Biochemist: The target is holo-[acyl-carrier-protein] synthase from an unclassified member of candidate division Zixibacteria: MIYSIGIDLIETDRVKKALEKWGDSFVDKILTPEEKKIFDTKEIKAPFLAGRFACKEAVIKALGEFLTERVPFRRIEILNDRYGKPVVSLDKTVLEKVPGKKIMISLTHERTMASAVAILTGE

The starting nanobody, numbered sequentially along its chain, is: QVQLVESGGGLVQSGDSLRLSCTASGRISGFLYQGWYRQAPGKRRELVADISIFFHIRYADSVKGRFTISRDNTKDTVYLQMNSLKPEDTAVYYCNAMDDEDPSDYWGKGTQVTVSS

Folding the sequences together gives this model.
């Protein structure tokens, strides 16, 4: 059953400018430590960060119908499975508020944009 | 040490426009959110608009379509363009800056906006 959908779109150039101005202190507001390890391996960093930001915003929007408080970015973690597919993990304090539900995501990049969709599913 | 400096308030007629600005200084990492709150006499402070570091915007229902928030990250400045002003918009407008999990919110001293009928 599909309970909610969130979508987000972000210009990669805005992320690049923020990275150039504020560096790691800005990144640490958005990425978990495990995501930061992946970020640090990228030759071209802005598309990765834009994708993660767009995905986390989409997740926050999808959860917004069920939660009264905004979920912090760092309580949403996006890593890759063994096939390279991005997978969302929510902090346990968030999961407890949406029992029996899961988030599925899809993320795409184009030269100037990152876009993401999040779908809240369950029985 | 973070300081928020507001400008652009004043006395105007109903239907007029004003543009508020707020410049942040003393922080090198940028804020995830900056925005405007207002407080009318005898009322509690309320959100007017905020804008994220990547330009995601929220508006109070009472100002949608009339007010526009924008953000210039190169100048650490947030603007509020207020069009079609009404007497109900009369308030002290406060600039605000915050991060998701930072326990400190930062506030400007406020600027008075007065709209006469």
């Amino acid at each position: 059953m599909i309970y909610s959908i969130g979508i987000d779109l972000i210009e990669t150039d805005r992320v690049k400018k923020a990275l150039e101005k504020w560096g790691d202190s800005f990144v640490d507001k958005i990425l978990t430590p495990e995501e930061k390890k992946i970020f640090d391996t990228k030759e071209i960093k802005a598309p990765f960060l834009a994708g993660r930001f767009a995905c986390k915003e989409a997740v926050i929007k999808a959860l917004g119908e069920f939660l009264t408080e905004r979920v912090p970015f760092r309580r949403i973690e996006i890593l890759n499975d063994r096939y390279g597919k991005p997978v969302v993990s929510l902090d346990k304090t968030v999961l407890e508020k949406v029992p029996g539900k899961k988030i599925m995501i899809s993320l795409t990049h184009e030269r100037t944009m990152a876009s993401a969709v999040a779908i809240l599913t369950g029985e | 040490q973070v300081q928020l400096v507001e400008s652009g308030g004043g006395l105007v007629q109903s239907g007029d426009s004003l543009r508020l600005s707020c410049t942040a200084s003393g922080r090198i990492s940028g804020f995830l959110y900056q925005g405007w709150y207002r407080q009318a006499p005898g009322k509690r402070r309320e959100l007017v608009a905020d804008i994220s570091i990547f330009f995601h915007i929220r508006y109070a229902d009472s100002v949608k379509g009339r007010f526009t928030i924008s953000r210039d990250n190169t100048k650490d400045t947030v603007y509020l363009q207020m069009n079609s002003l009404k007497p109900e918009d009369t308030a002290v407008y406060y600039c605000n800056a915050m991060d998701d999990e930072d326990p400190s919110d930062y506030w400007g001293k406020g600027t008075q906006v007065t709209v006469s009928s």

Structural biologist: The structures and effects we discuss are computed, so they are plausible but unconfirmed by measurement.

Biochemist: What does the first step, I53M/E101Y, do?

Structural biologist: Ile53 in CDR2 rests on the target's Trp22 and Phe26, while Glu101 in CDR3 touches its Pro72 and pairs with Arg75. Computed binding goes down sharply, and no reliable pose emerges. Losing the salt bridge may matter, but either replacement could be responsible.

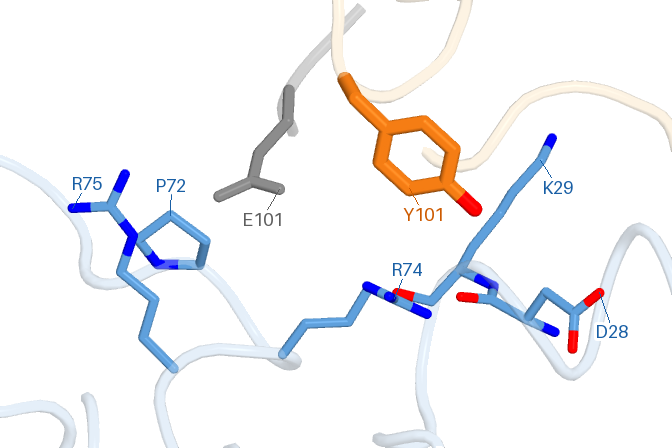
E101Y overlaid on the starting pose near Pro72 and Arg75, with the old side chain gray, the new one orange and target residues blue. The close-ups each come from a single predicted structure, whose polar contacts are dashed; the description keeps to bonds found in a majority of the models.

Biochemist: And G30I/H56Y?

Structural biologist: The backbone of Gly30, in CDR1, hydrogen-bonds to target Lys29. His56, in CDR2, bonds to target Asp8 and touches Phe53. This variant is a far poorer predicted binder, with no trustworthy placement. Both side chains grow, so crowding is possible.

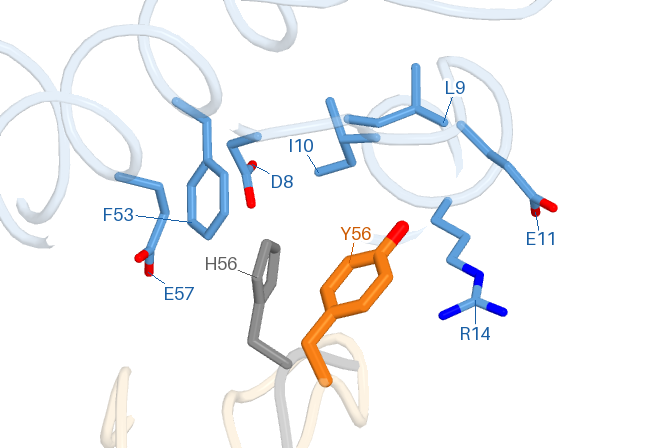
H56Y beside target Asp8, Phe53 and Glu57.

Biochemist: What about G30M/Y33D?

Structural biologist: Gly30 is replaced again, along with CDR1's Tyr33, which lies against target Arg70 and hydrogen-bonds to it. The pair underperforms badly in silico, leaving the pose uncertain. The loop may need glycine's flexibility, though neither Gly30 replacement comes alone.

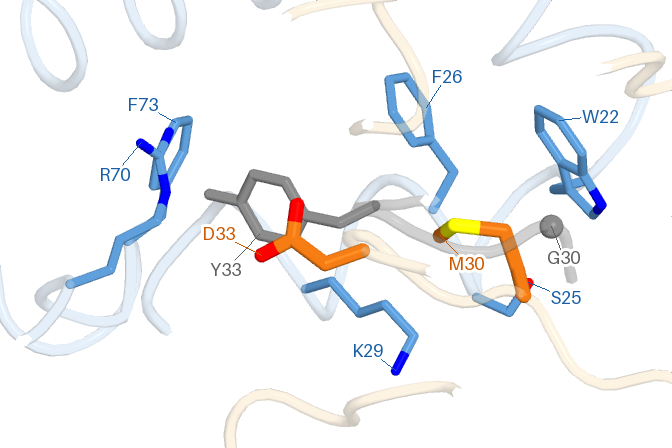
G30M/Y33D near target Lys29, Arg70 and Phe73.

Biochemist: How does H56S/D100E fare?

Structural biologist: His56 contacts target Asp8 and Phe53, while Asp100 in CDR3 touches target Pro72 and bonds to the Phe73 backbone. The modelled interaction gets stronger, making this the template, the design that further replacements build on. Ser56 keeps the Asp8 bond and meets target Glu57, and the binder's Ser52 now reaches target Phe53. Glu100 has no stable contact here. A smaller residue at 56 may let CDR2 settle, but the credit cannot be divided.

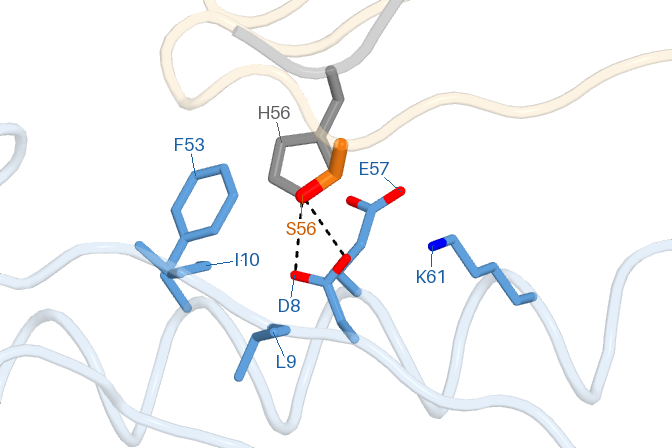
H56S among target Asp8, Phe53 and Glu57.

Biochemist: Next, Y33S/P103E?

Structural biologist: In this template, Tyr33 hydrogen-bonds to target Glu57 and Arg70 and touches Phe73, while Pro103 in CDR3 only grazes Arg70. The variant is predicted to bind much more tightly and becomes the template. Ser33 still touches Arg70, and Glu103 lies on target Pro72, forming salt bridges with Arg74 and Arg75. The binder's Leu32, Arg58 and Met98 gain packing, though its Asp99 leaves target Lys29. An acid facing two arginines plausibly helps, and removing the ring may allow a closer fit.

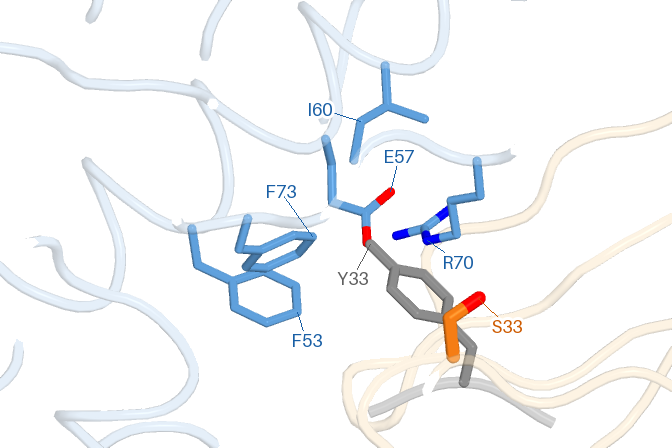
Y33S near target Glu57, Arg70 and Phe73.

Biochemist: What happens with F54Y?

Structural biologist: Phe54 in CDR2 sits among the target's Ile10, Arg14, Val15, Ala18, Phe26 and Phe53. Computed binding drops steeply, with no dependable pose. Tyrosine adds only a hydroxyl, so this largely hydrophobic pocket probably lacks room or a hydrogen-bond partner for it.

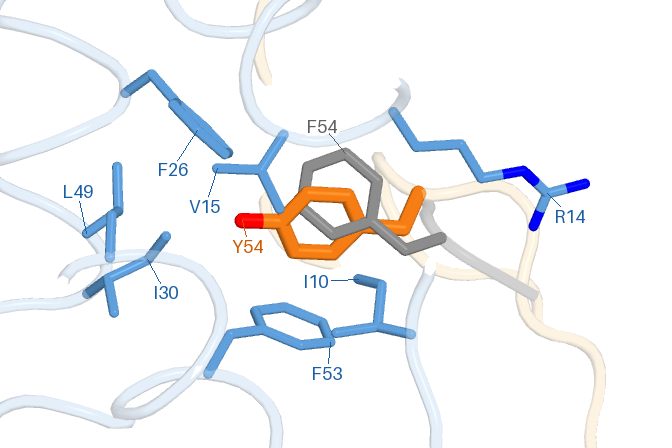
F54Y amid target Ile10, Val15, Phe26 and Phe53.

Biochemist: And I57V/R58D, further along CDR2?

Structural biologist: Ile57 brushes target Lys61. Arg58 packs against target Ile60 and Lys61, close to the similarly charged Arg70. The modelled interaction gets much weaker. Val57 makes a backbone hydrogen bond to Lys61, and Asp58 touches Lys61 but loses Ile60. The binder's Phe55 also leaves target Arg14. Arginine's long chain may contribute more through packing than it costs in repulsion, although the valine could share the blame.

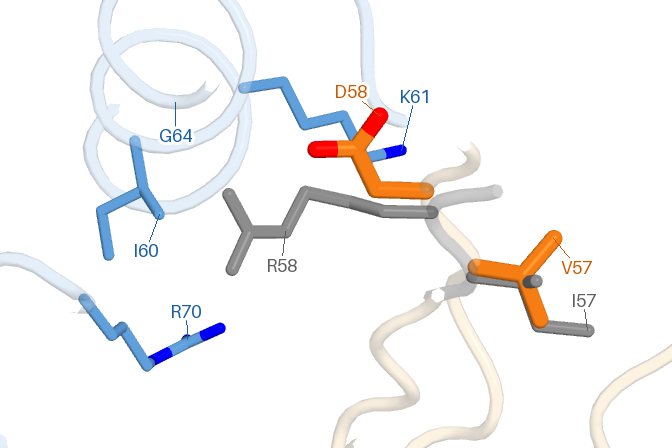
I57V/R58D near target Ile60, Lys61 and Arg70.

Biochemist: What comes of Q34M/S52G?

Structural biologist: Gln34 in CDR1 has no consistent contact, and Ser52 in CDR2 touches target Phe53. The result is a much poorer predicted binder. Met34 makes no lasting contact either, Gly52 merely skims target Glu57, and the binder's Glu100 and Glu101 lose backbone bonds to target Arg74. Glycine may loosen CDR2, but its effect isn't isolated.

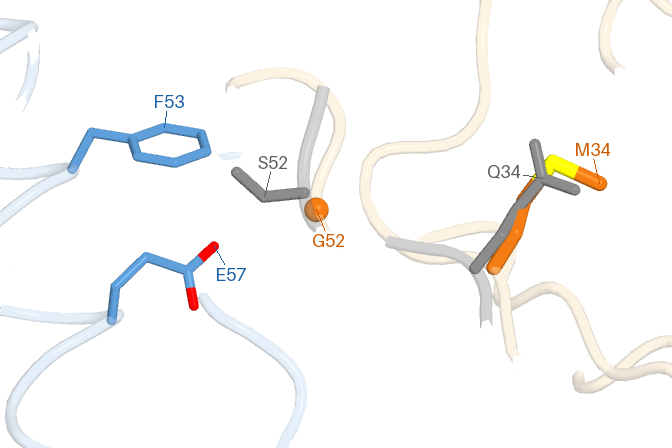
Q34M/S52G with target Phe53 and Glu57.

Biochemist: And S52D alone?

Structural biologist: That puts a charge where serine meets target Phe53. It underperforms severely in silico and cannot be placed with confidence. Aspartate would probably be partly buried near target Glu57, another acid.

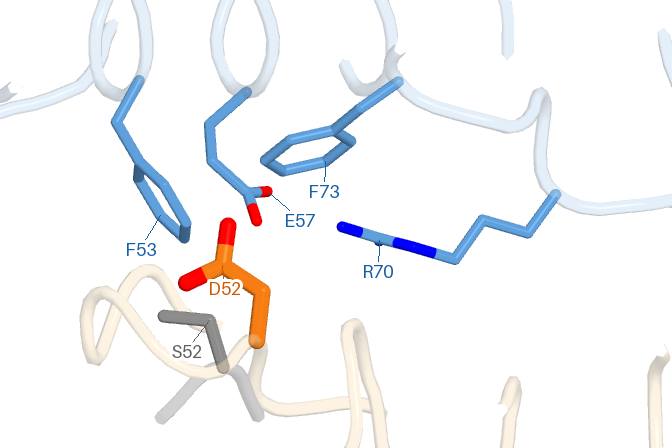
S52D overlaid on the template's pose near target Phe53 and Glu57.

Biochemist: How about S33E/E103Y?

Structural biologist: Ser33 touches target Arg70, and Glu103 pairs with target Arg74 and Arg75. The variant is predicted to bind far more weakly, without a convincing pose. Tyrosine cannot make those salt bridges, and an acid at 33 might be repelled by target Glu57 despite the nearby Arg70.

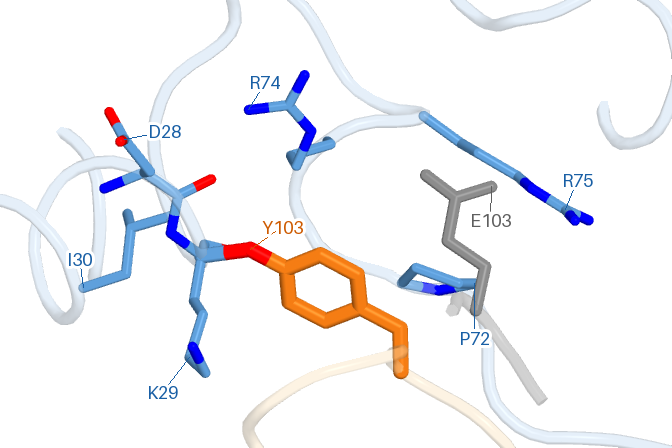
E103Y near target Pro72, Arg74 and Arg75.

Biochemist: What does E103A do by itself?

Structural biologist: It trims away the carboxylate facing those two arginines. Computed binding goes down a long way, and the pose becomes unreliable. This single replacement suggests that the charge pairing is an important anchor for the template.

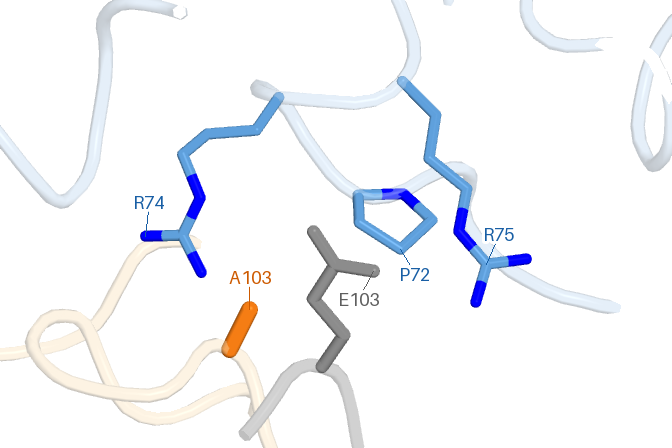
E103A overlaid on the template's pose beside target Pro72, Arg74 and Arg75.

Biochemist: And S33W?

Structural biologist: Serine's contact there is target Arg70. With tryptophan, the modelled interaction gets weaker. The ring touches both Arg70 and Phe73, but the binder's Glu100 loses its packing on Phe73. The bulk may displace a neighbouring contact for little return.

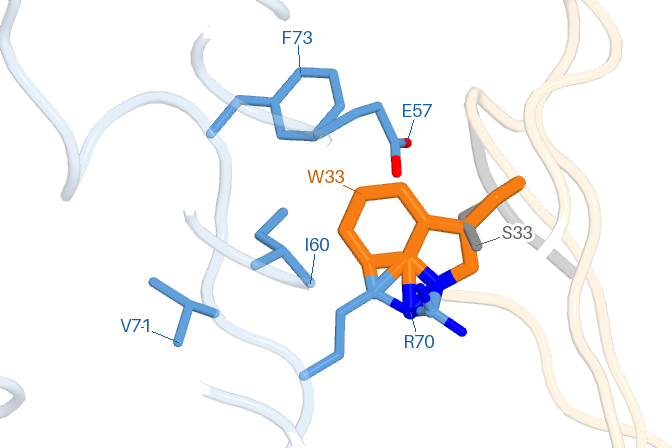
S33W near target Glu57, Arg70 and Phe73.

Biochemist: What about I28T/I53F?

Structural biologist: Ile28 in CDR1 has no regular partner, while Ile53 lies on target Trp22 and Phe26. This is a poorer predicted binder. Thr28 just brushes Trp22, and the new phenylalanine keeps Trp22 but loses Phe26. Branched isoleucine may fit between those rings better, though the two replacements aren't separated.

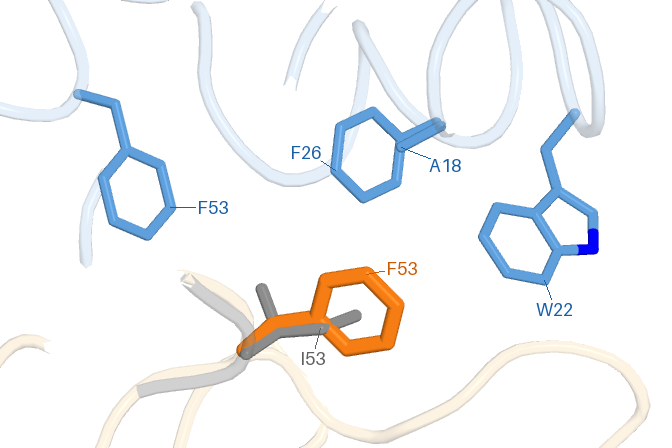
I53F beside target Trp22 and Phe26.

Biochemist: How does S33F/E103A turn out?

Structural biologist: It alters the serine on target Arg70 and the glutamate on Arg74 and Arg75. It underperforms the template in silico, though less severely than E103A alone. Phe33 packs against target Glu57, Arg70 and Phe73, Ala103 has no settled contact, and CDR3's backbone bonds to Arg74 disappear. The ring's packing, or a restored salt bridge from binder Asp99 to target Lys29, may partly compensate.

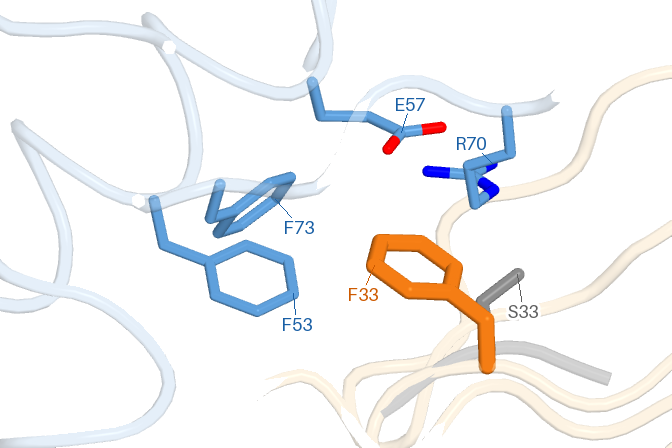
S33F among target Glu57, Arg70 and Phe73.

Biochemist: And D105H?

Structural biologist: Asp105 in CDR3 has no steady partner on the target. With histidine, computed binding goes up, and this becomes the template. His105 packs against target Glu69 and Arg70. It probably helps by covering more of that loop while removing a negative charge near Glu69.

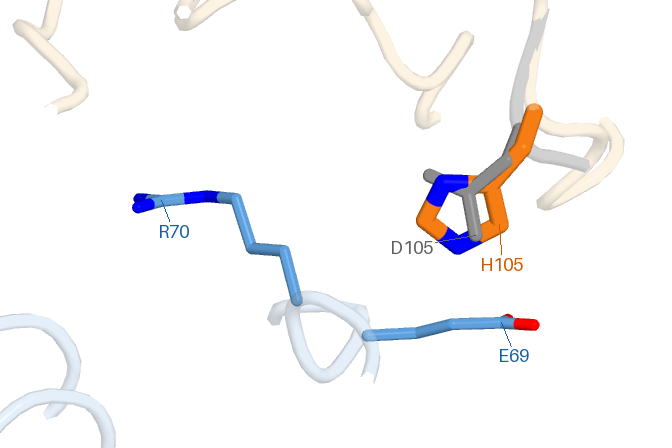
D105H beside target Glu69 and Arg70.

Biochemist: What does S52G/E101D do?

Structural biologist: Ser52 touches target Phe53, while Glu101 now pairs with target Lys29 and makes a backbone bond to Arg74. The variant is predicted to bind much more weakly. Asp101 keeps both interactions, but Gly52 only skims target Glu57 and Arg70, and the binder's Leu32 loses target Phe26, Ile30 and Phe73. Both variants with Gly52 fare badly, which points toward the serine's importance without proving it.

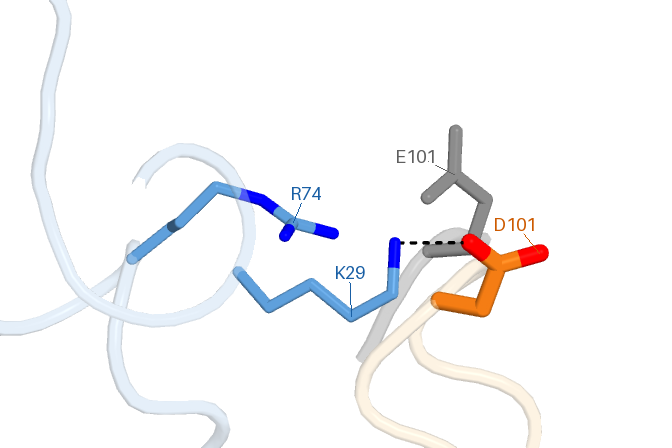
E101D with target Lys29 and Arg74.

Biochemist: And F55G?

Structural biologist: Phe55 in CDR2 lies against target Arg14. The modelled interaction gets weaker. Glycine scarcely reaches Arg14, and the binder's Leu32 loses target Phe26, Lys29 and Ile30, while framework residues gain contacts around target Thr68. Aromatic rings pack well on arginine, and this one may steady the binder's orientation.

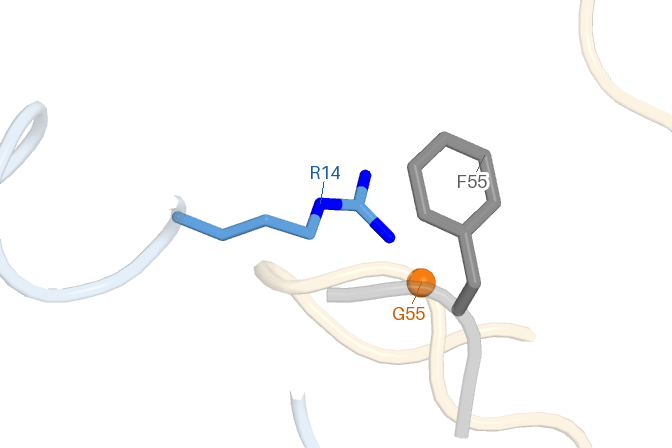
F55G beside target Arg14.

Biochemist: Which design comes out best overall?

Structural biologist: The one carrying Y33S/H56S/D100E/P103E/D105H, a far better predicted binder than the start, with a confidently modelled interface: QVQLVESGGGLVQSGDSLRLSCTASGRISGFLSQGWYRQAPGKRRELVADISIFFSIRYADSVKGRFTISRDNTKDTVYLQMNSLKPEDTAVYYCNAMDEEDESHYWGKGTQVTVSS

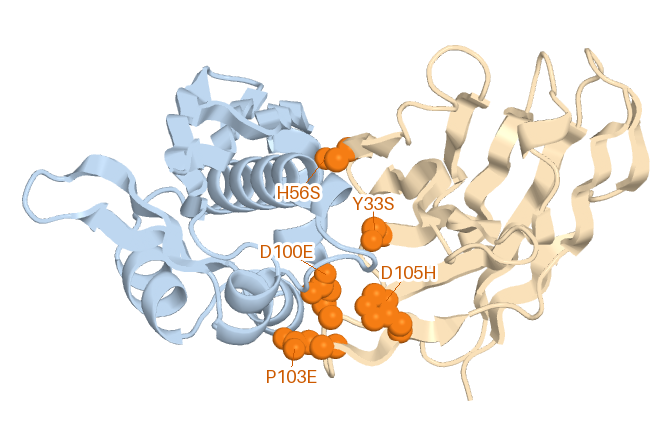
The final complex, with the target pale blue, the binder pale orange and side chains that differ from the start as orange spheres.

Biochemist: So what does this target want from a binder?

Structural biologist: The predictions favor a hydrophobic anchor, with binder Phe54 in the pocket around target Ile10, Val15, Phe26 and Phe53. It is supported by binder Phe55 on target Arg14, and binder Leu32 on target Phe26, Ile30 and Phe73.

They also favor CDR3 acids facing the target's basic residues, above all Glu103, which pairs with Arg75 in the final model, and also Glu101 opposite Lys29. Small polar serines suit binder positions 33, 52 and 56, and histidine at 105 covers target Glu69 and Arg70. Keeping the binder's Gly30, Ile53 and Arg58 looks prudent, though that evidence comes only from paired replacements.

The predictions argue against a hydroxyl on the ring at 54, aspartate or probably glycine at 52, tryptophan at 33, and stripping away the ring at 55 or the charge at 103.